Variants of a minibinder against a phage gp6-like head-tail connector protein

The target was a phage gp6-like head-tail connector protein.

Target sequence: MSVTVERFKKAMNLDDVEEEDELIEGYLAAAEHSIKTAVGEDKLGNFYARKIVASLLDVAVIAVAGSYYTYRLSLSDAQAYPINLTSNAIIGQLRGLYDVFMEGEDE

Starting binder sequence: SNHPSKESFAKFKRVLRKENKGALKLVEKFVKDAKKNPALEEEYGLDPKQGKSIIKSDKEQIALLQ

Co-folded model of the target and the binder:
Amino acid sequence: MSVTVERFKKAMNLDDVEEEDELIEGYLAAAEHSIKTAVGEDKLGNFYARKIVASLLDVAVIAVAGSYYTYRLSLSDAQAYPINLTSNAIIGQLRGLYDVFMEGEDE
Amino acid sequence: SNHPSKESFAKFKRVLRKENKGALKLVEKFVKDAKKNPALEEEYGLDPKQGKSIIKSDKEQIALLQ
Repeated sequence: MSVTVERFKKAMNLDDVEEEDELIEGYLAAAEHSIKTAVGEDKLGNFYARKIVASLLDVAVIAVAGSYYTYRLSLSDAQAYPINLTSNAIIGQLRGLYDVFMEGEDE
Repeated sequence: SNHPSKESFAKFKRVLRKENKGALKLVEKFVKDAKKNPALEEEYGLDPKQGKSIIKSDKEQIALLQ
């Protein structure tokens, strides 16, 4: 399940900030791209659609896109640090799952 | 407003903590259910040892987001 603009706005309590939809969409796309680049390509669409993978991906996308959104407000490195640790930990989990998945798909 | 406040940063941490708990619950349910139904390992592409490792990591991240 992907993180939509509406889900992101609801989660971040931004329901009444309509003029930012295109900006938020850009942050979500950039976050998803960055995470998938770090984890690995899913040519057949069989990895990222898995329930547990999708759940972890959603958390990572919210962390990365949320920090893009909040960081544009000049957050300190100390405020960003626990968010970066969370996203990096999840990317590591996803890379571990991806490696096992790709071993299962090798010919 | 075109940017969140410091209050919005606290809300962001709370949201992320909630999402982490959601992922944790899914993996915990998988580990428990896979004991009764080994076919779930293939369905989810996950073995229980890897699931337990993810649980440990998720709990650590939830604690960091307090």

All structures and effects on binding described here were computed, not measured, and are at best reasonable guesses.

The first variant made the replacements Asp47Thr and Asp58Ala in the starting binder. Asp47, in a loop, had no steady contact with the target, while Asp58 in helix 3 hydrogen-bonded to target Gln93. The predicted consequence was weakened binding, so the start remained the incumbent, the best design so far. The variant could not be placed reliably on the target. Alanine cannot make the side-chain bond to Gln93, but either replacement could have been responsible.

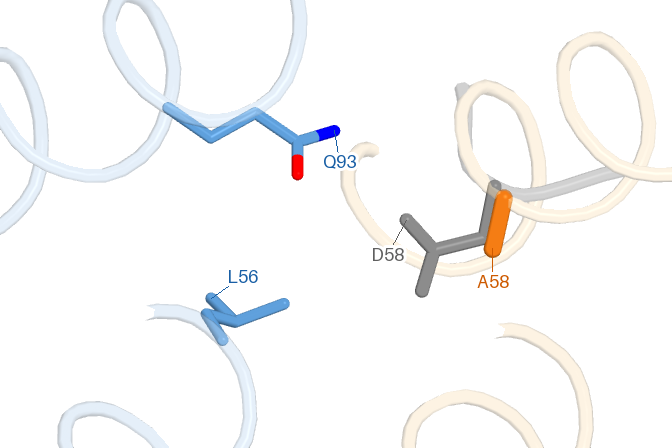
Asp58Ala beside target Leu56 and Gln93, with the old side chain gray, the new one orange and target residues blue. Throughout, dashed lines are the polar contacts of just the one model drawn; the text follows the consensus of the predictions, so the two can differ.

Leu16Ser and Phe30Pro were tried together in helix 1. Leu16 had rested against target Ala63, Ile83 and Thr86, and Phe30 against target Ile52. The prediction classed the variant as affinity-reducing, and it was dropped. No dependable bound arrangement emerged. Serine gives up nonpolar surface and proline tends to disrupt a helix, so both were plausible causes.

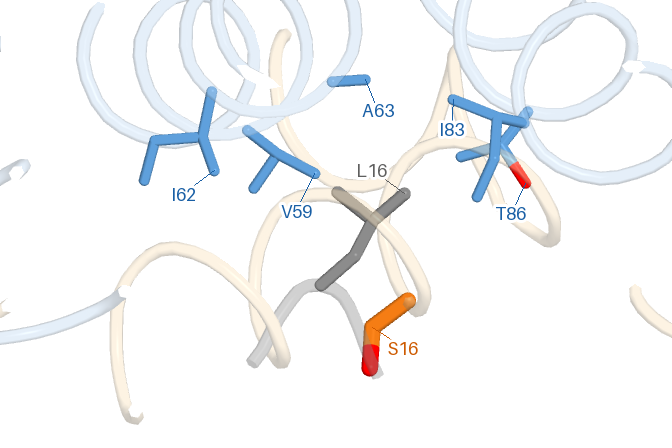
Leu16Ser, laid onto the earlier design's pose, with target Val59, Ile62, Ala63, Ile83 and Thr86.

Phe9Gln and Phe12Val removed aromatic rings from helix 1. Phe9 had touched target Leu75 and Gln79, and Phe12 had sat among target Met12, Ile62, Ala63, Gly66, Ser67 and Ile83. Carrying both, the modelled complex appeared less stable than the incumbent, which stayed. The binder's position became uncertain. Valine may have been too small to fill the site of Phe12, although its effect was not isolated.

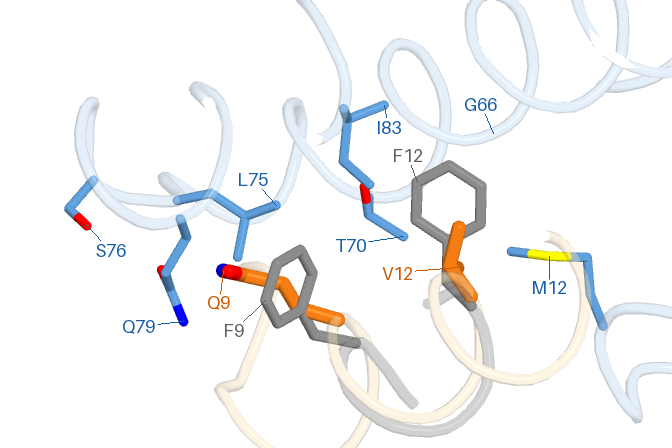
Phe12Val and Phe9Gln, laid onto the earlier design's pose, with target Met12, Gly66, Leu75, Gln79 and Ile83.

Phe9Val was paired with Asp58Leu, replacing the ring that lay against target Leu75 and Gln79 and the carboxylate bonded to target Gln93. In the prediction this looked like a far better binder than the incumbent, and both replacements were carried forward. Val9 met target Tyr71, while Leu58 had no steady partner. Binder Pro4 traded target Tyr69 and Leu73 for Tyr71, binder His3 left Leu73, and binder Val15 reached target Met12. The smaller residue at position 9 may have let the N-terminus settle differently, and leucine may have suited the nearby target Leu56 better than a charge did. Neither could be credited alone.

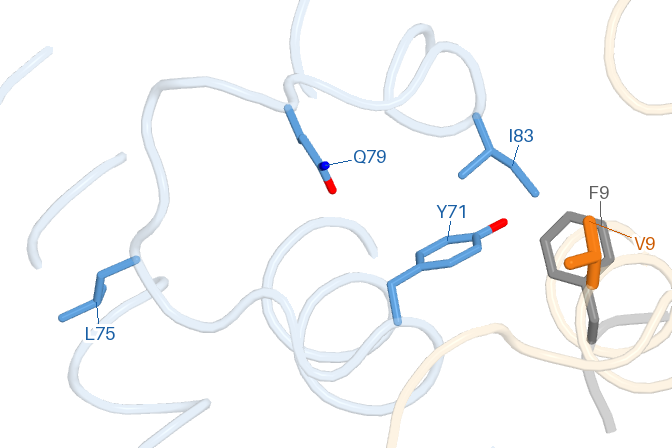
Phe9Val with target Tyr71, Leu75, Gln79 and Ile83.

Ser8Glu changed a helix 1 residue that had only grazed target Thr70. Predicted affinity increased relative to the incumbent, and Glu8 was kept. It made no lasting contact with the target, so the contacts did not explain the gain. Glutamate often stabilizes the first turn of a helix, which may have helped here.

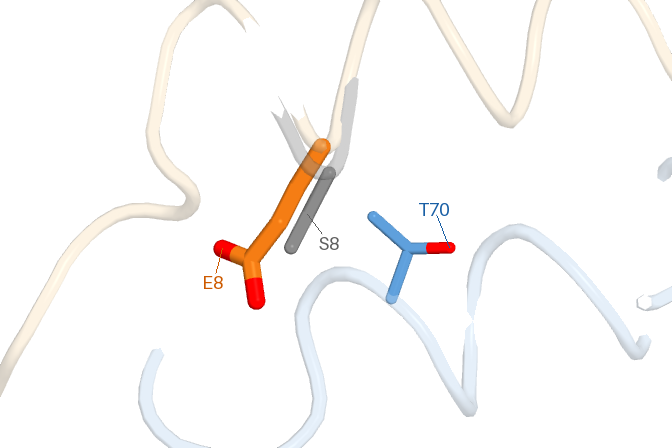
Ser8Glu with target Thr70.

Phe12Ala and Glu19Tyr both fell in helix 1. Phe12 had covered target Met12, Ala63, Gly66 and Ser67, while Glu19 had formed a salt bridge with target Arg7 and leaned on Val59 and Ile62. The computed consequence was greatly weakened binding, and neither was kept. No reliable complex was obtained. Alanine presumably left a gap where the ring had been, and tyrosine lacked the charge to pair with Arg7.

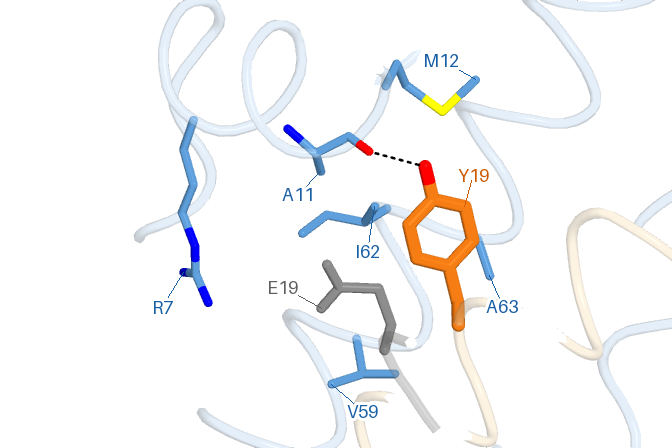
Glu19Tyr with target Arg7, Ala11, Met12, Val59, Ile62 and Ala63.

Glu19Arg came with Tyr44Arg. Glu19 had paired with target Arg7, and Tyr44 in helix 2 had lain against target Lys51 and Ile52. The variant was classed as strongly affinity-reducing in the prediction and set aside. Its placement was unresolved. Each arginine would have brought positive charge toward a positive target residue, making repulsion a reasonable explanation.

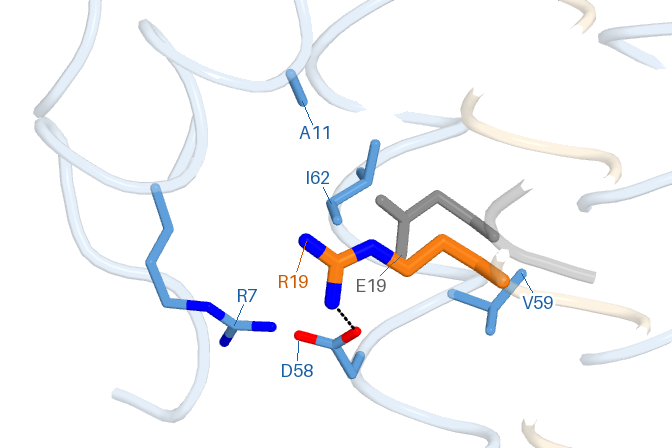
Glu19Arg with target Arg7, Ala11, Asp58, Val59 and Ile62.

Asn2Leu and Gln61Tyr altered opposite ends of the binder chain. Asn2 had brushed target Leu73 and Ser74, and Gln61 in helix 3 had contacted target Thr86 and Ala89. With these replacements, the modelled complex appeared far less stable than the incumbent, and they were discarded. There was no trustworthy pose to inspect. Tyrosine may have been too bulky at position 61, but an effect of Leu2 could not be excluded.

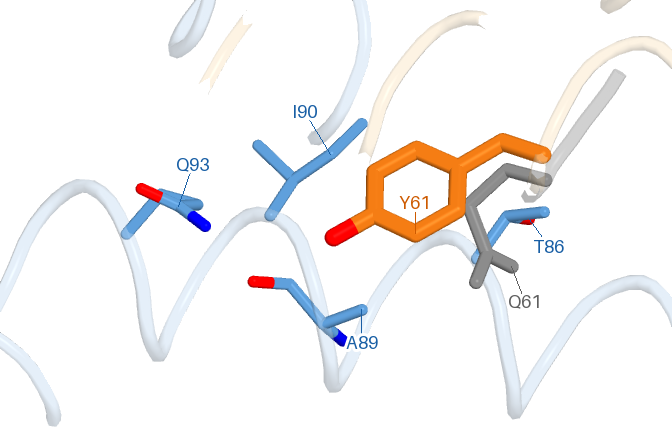
Gln61Tyr with target Thr86, Ala89, Ile90 and Gln93.

Lys13Met replaced a helix 1 lysine that had no steady target partner. The variant looked like a far worse binder in the prediction, so lysine stayed. Met13 touched target Pro82, and binder His3 and Phe30 picked up target Ser74 and Ile52, respectively. Meanwhile, binder Pro4, Val15 and Val27 lost their respective contacts with target Tyr71, Met12 and Ile52. The new nonpolar contact may have drawn the binder into a less favorable position.

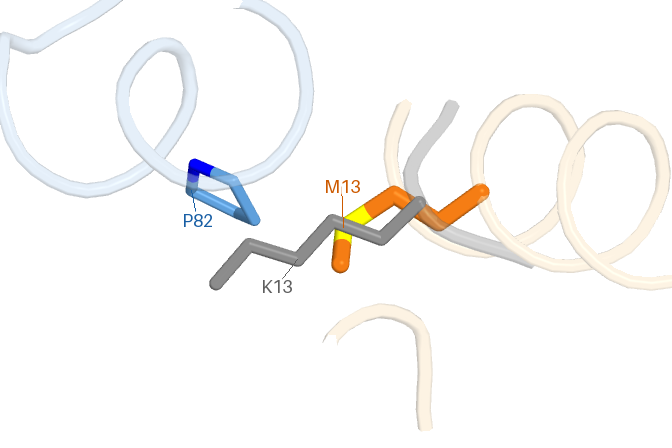
Lys13Met with target Pro82.

Phe12Ile and Leu26Tyr were combined in helix 1. Phe12 had occupied the patch around target Met12 and Gly66, and Leu26 had touched target Ile52. Expected affinity decreased sharply relative to the incumbent, which was retained. The binder found no well-defined position. Branched isoleucine may have been a poor substitute for a flat ring, or Tyr26 may have crowded Ile52.

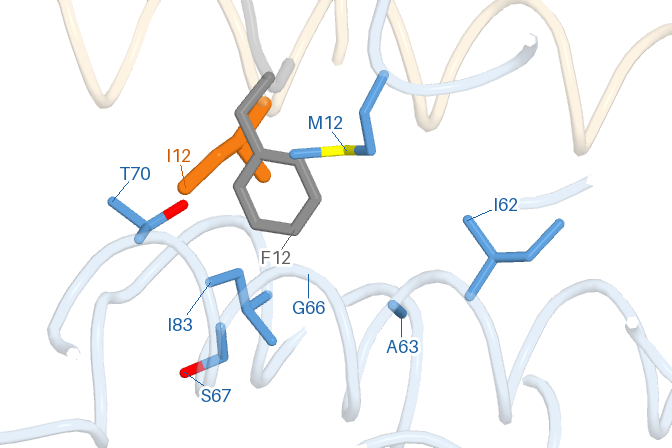
Phe12Ile with target Met12, Ile62, Ala63, Gly66 and Ser67.

Asn2His and Leu46Ala were both loop replacements. Asn2 had made glancing contact with target Leu73 and Ser74, and Leu46 had pressed against target Ile52. The predicted consequence was greatly strengthened binding, and this variant became the incumbent. His2 lay against target Tyr71 and Arg72, while Ala46 only skimmed target Ile52 and Leu97. Binder Phe30 gained contact with Ile52, and binder Glu43 met target Lys51, forming a hydrogen bond between their backbones. Shortening residue 46 may have let the backbones approach, though the histidine could also have supplied the gain.

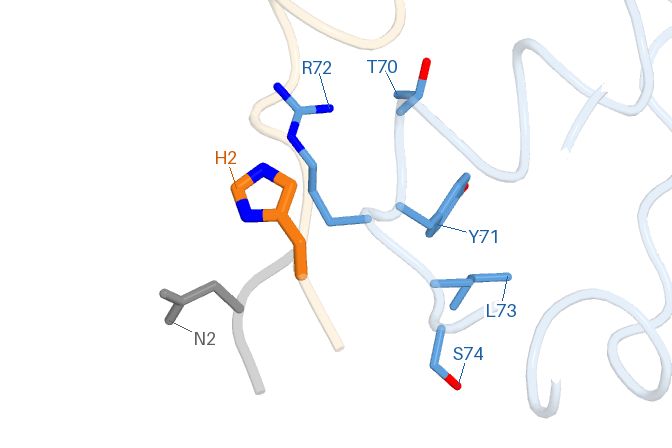
Asn2His with target Thr70, Tyr71, Arg72, Leu73 and Ser74.

Lys11Gln was tried with Ala46Trp. Both old residues had touched the target only lightly, Lys11 of helix 1 at Met12 and Asn13, and Ala46 at Ile52 and Leu97. The computed classification was strongly affinity-reducing, and the pair was dropped. Trp46 reached target Ile52 and binder Gln50 gained target Gly96 and Val100, but binder Glu43 lost its backbone bond, packing and salt bridge with target Lys51. The large ring probably pushed the end of helix 2 away from the target.

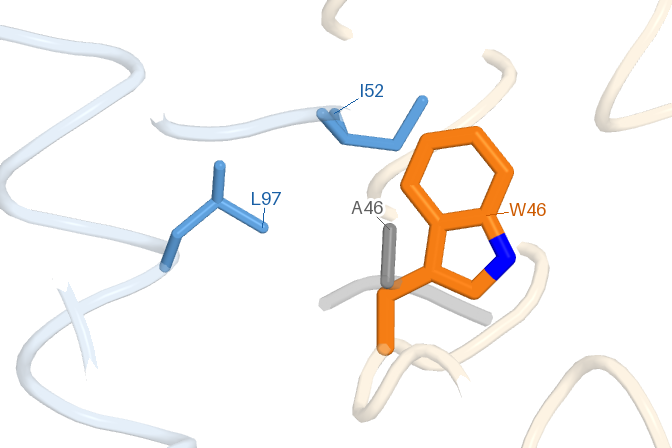
Ala46Trp with target Ile52 and Leu97.

Asn20Phe replaced a helix 1 residue at the fringe of target Val59, Thr86 and Ile90. Carrying it, the modelled complex appeared about as stable as the incumbent, and Asn20 was retained. The ring settled against target Val59 and Thr86, and binder Ser57 gained a hydrogen bond to target Gln93. The added contacts apparently brought no net benefit.

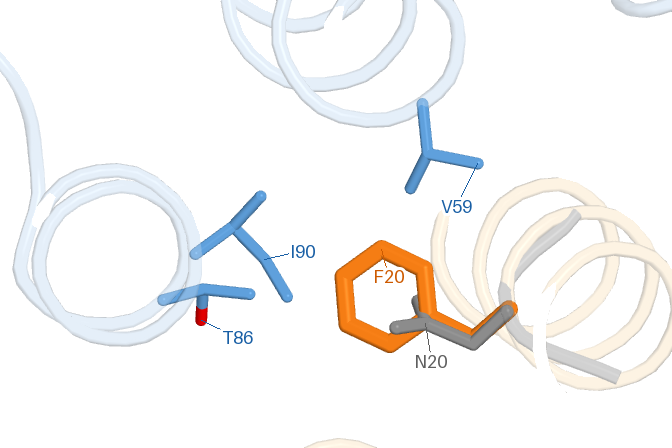
Asn20Phe with target Val59, Thr86 and Ile90.

Leu65Thr, at the end of helix 3, changed a residue that had scarcely reached target Thr86. In the prediction it looked like neither a better nor a worse binder, and it was not adopted. Thr65 had no steady contact. Helix 3 gained interactions with target Thr86, Ile90 and Gln93, while binder Leu16 lost target Ile62 and binder Glu19 lost target Val59. These shifts may have offset one another.

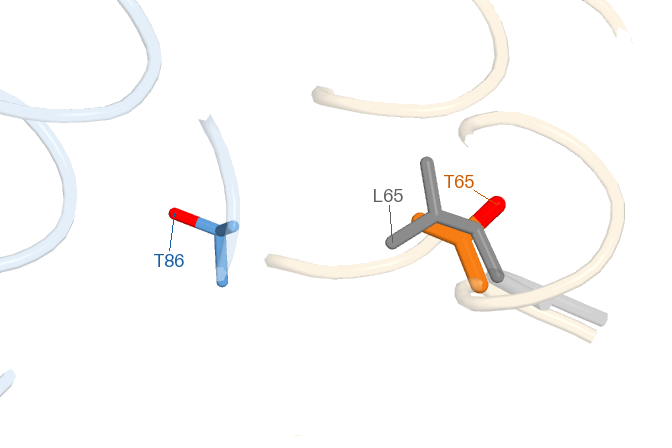
Leu65Thr with target Thr86.

Ala46Arg was made alone, at the loop alanine that skimmed target Ile52 and Leu97. Predicted affinity fell far below that of the incumbent, so alanine stayed. Arg46 only brushed target Val100 and Gly104. As with tryptophan, binder Gln50 gained target Gly96 and Val100 while binder Glu43 lost its hold on target Lys51. The backbone bond to Lys51 had been absent with leucine too, suggesting that it needed a small residue at position 46.

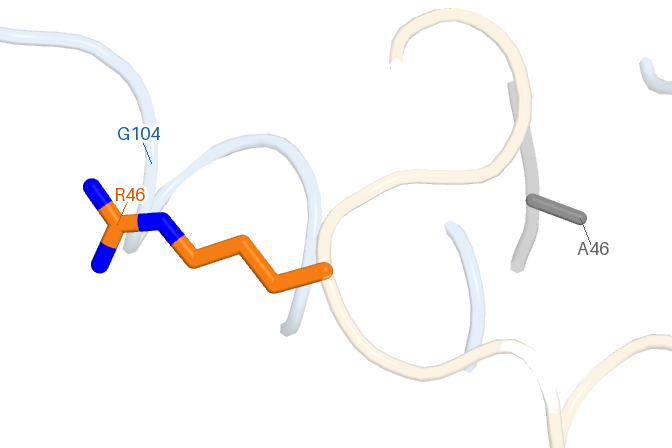
Ala46Arg, with the old binder laid onto the new pose, beside target Gly104.

Gly45Asp added a side chain in the same loop, where glycine had lightly touched target Arg50, Val53 and Leu97. The modelled consequence was weakened binding, and glycine was kept. Asp45 formed a salt bridge and a backbone hydrogen bond with target Arg50. However, binder Glu43 and Tyr44 lost their backbone bonds to target Lys51 and Ile52, and binder Val27 left Ile52. Glycine probably allowed a loop shape that was worth more than the new charge pair.

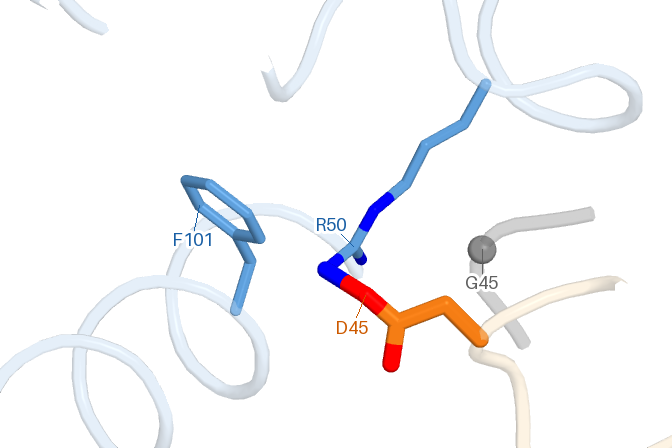
Gly45Asp with target Arg50 and Phe101.

Ile54Phe enlarged a helix 3 residue nestled among target Leu56, Gln93 and Leu97. The prediction classed it as strongly affinity-reducing, and the incumbent stood. Phe54 kept target Gln93 and Leu97 but exchanged Leu56 for Ile52. Binder Leu58 also lost Leu56, and binder Leu16 lost target Ile62. The ring seemed too large for the site and may have disturbed the packing around it.

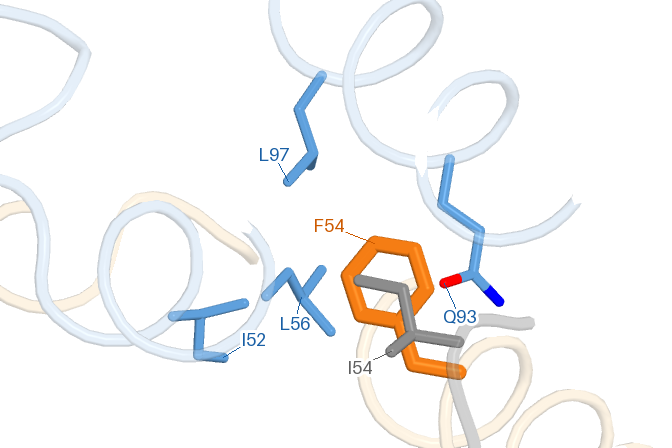
Ile54Phe with target Ile52, Leu56, Gln93 and Leu97.

His2Tyr was combined with Val27Tyr. His2 had lain against target Tyr71 and Arg72, and Val27 in helix 1 against target Ile52. With both tyrosines, the computed complex appeared less stable than the incumbent, and neither was kept. Tyr2 held the same partners as histidine, and binder Glu8 gained a salt bridge to Arg72. Tyr27 touched target Ile52 and Leu56 and hydrogen-bonded to the Ile52 backbone, but binder Glu43 lost its backbone bond to target Lys51. Crowding near Ile52 was a possible cause, though the replacements were not tested separately.

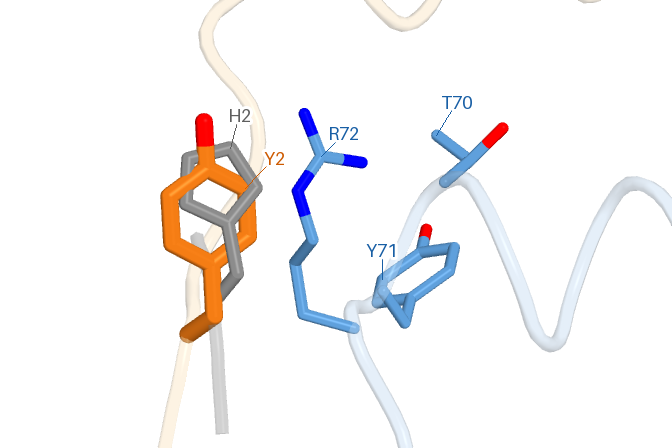
His2Tyr with target Thr70, Tyr71 and Arg72.

Pro4Leu came with Tyr44Glu. Pro4, in the N-terminal loop, had rested on target Thr70 and Tyr71, while Tyr44 had covered target Lys51 and Ile52 and paired its backbone with that of Ile52. The variant looked like a far worse binder in the prediction and was dropped. Leu4 kept only Thr70. Glu44 made hydrogen bonds to target Arg50, Lys51 and Ile52, yet binder Glu43 lost its backbone bond and packing with Lys51, and binder Val27 lost Ile52. The new polar contacts apparently did not compensate for a poorer fit at one or both sites.

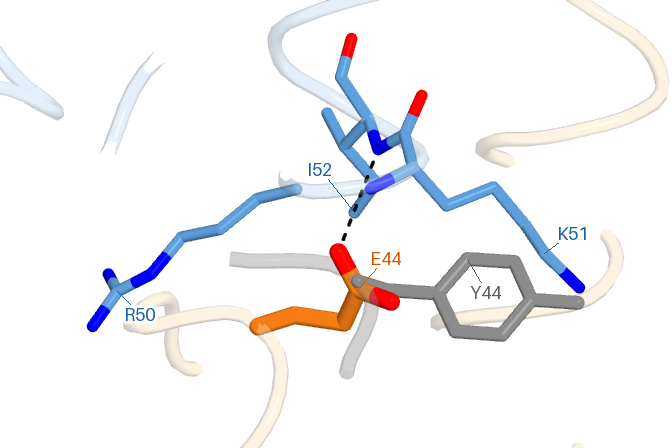
Tyr44Glu with target Arg50, Lys51 and Ile52.

The best design overall carried Asn2His, Ser8Glu, Phe9Val, Leu46Ala and Asp58Leu. It was predicted to bind far better than the start, with a confidently modelled interface.

Final binder sequence: SHHPSKEEVAKFKRVLRKENKGALKLVEKFVKDAKKNPALEEEYGADPKQGKSIIKSLKEQIALLQ

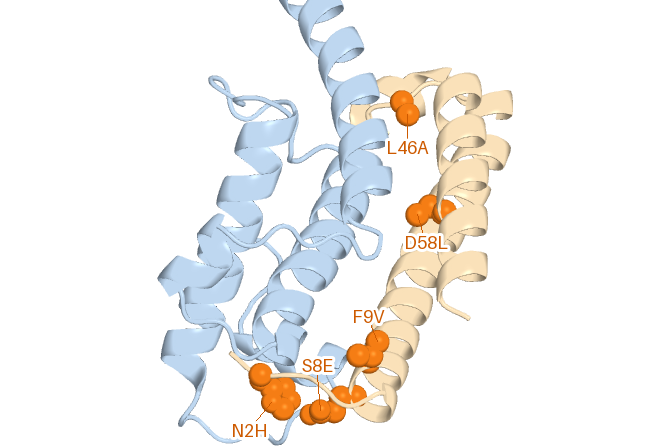
The whole final complex, with the target pale blue, the binder pale orange and side chains that differ from the start as orange spheres.

The predictions favored a binder with closely fitted nonpolar side chains against the target's helices. In helix 1, that meant the Phe12 ring over target Met12, Ala63, Gly66 and Ser67, aliphatic Val15 and Leu16 beside it, and acidic Glu19 paired with target Arg7. In helix 3, aliphatic Ile54 and Leu58 met target Leu56, while polar Ser53 and Gln61 hydrogen-bonded to target Gln93 and Thr86. Near the N-terminus, the favored combination had His2 and Pro4 against target Tyr71, along with Glu8 and a modestly sized Val9.

Around target Arg50 to Ile52, the predictions favored a close approach of the backbones. Binder Leu26, Val27, Phe30 and Tyr44 enclosed Ile52, and acidic binder Glu42 and Glu43 paired with target Arg50 and Lys51. Binder residues 43 and 44 bonded to the target backbone, probably helped by the small Gly45 and Ala46. Single replacements argued against aspartate at binder position 45, arginine at 46, phenylalanine at 54 and methionine at 13. Paired replacements argued, less directly, against giving up Phe12, Glu19 or Tyr44 and against bulky rings at 27 or 46. New contacts did not improve predicted binding when they came at the cost of the backbone bond to target Lys51.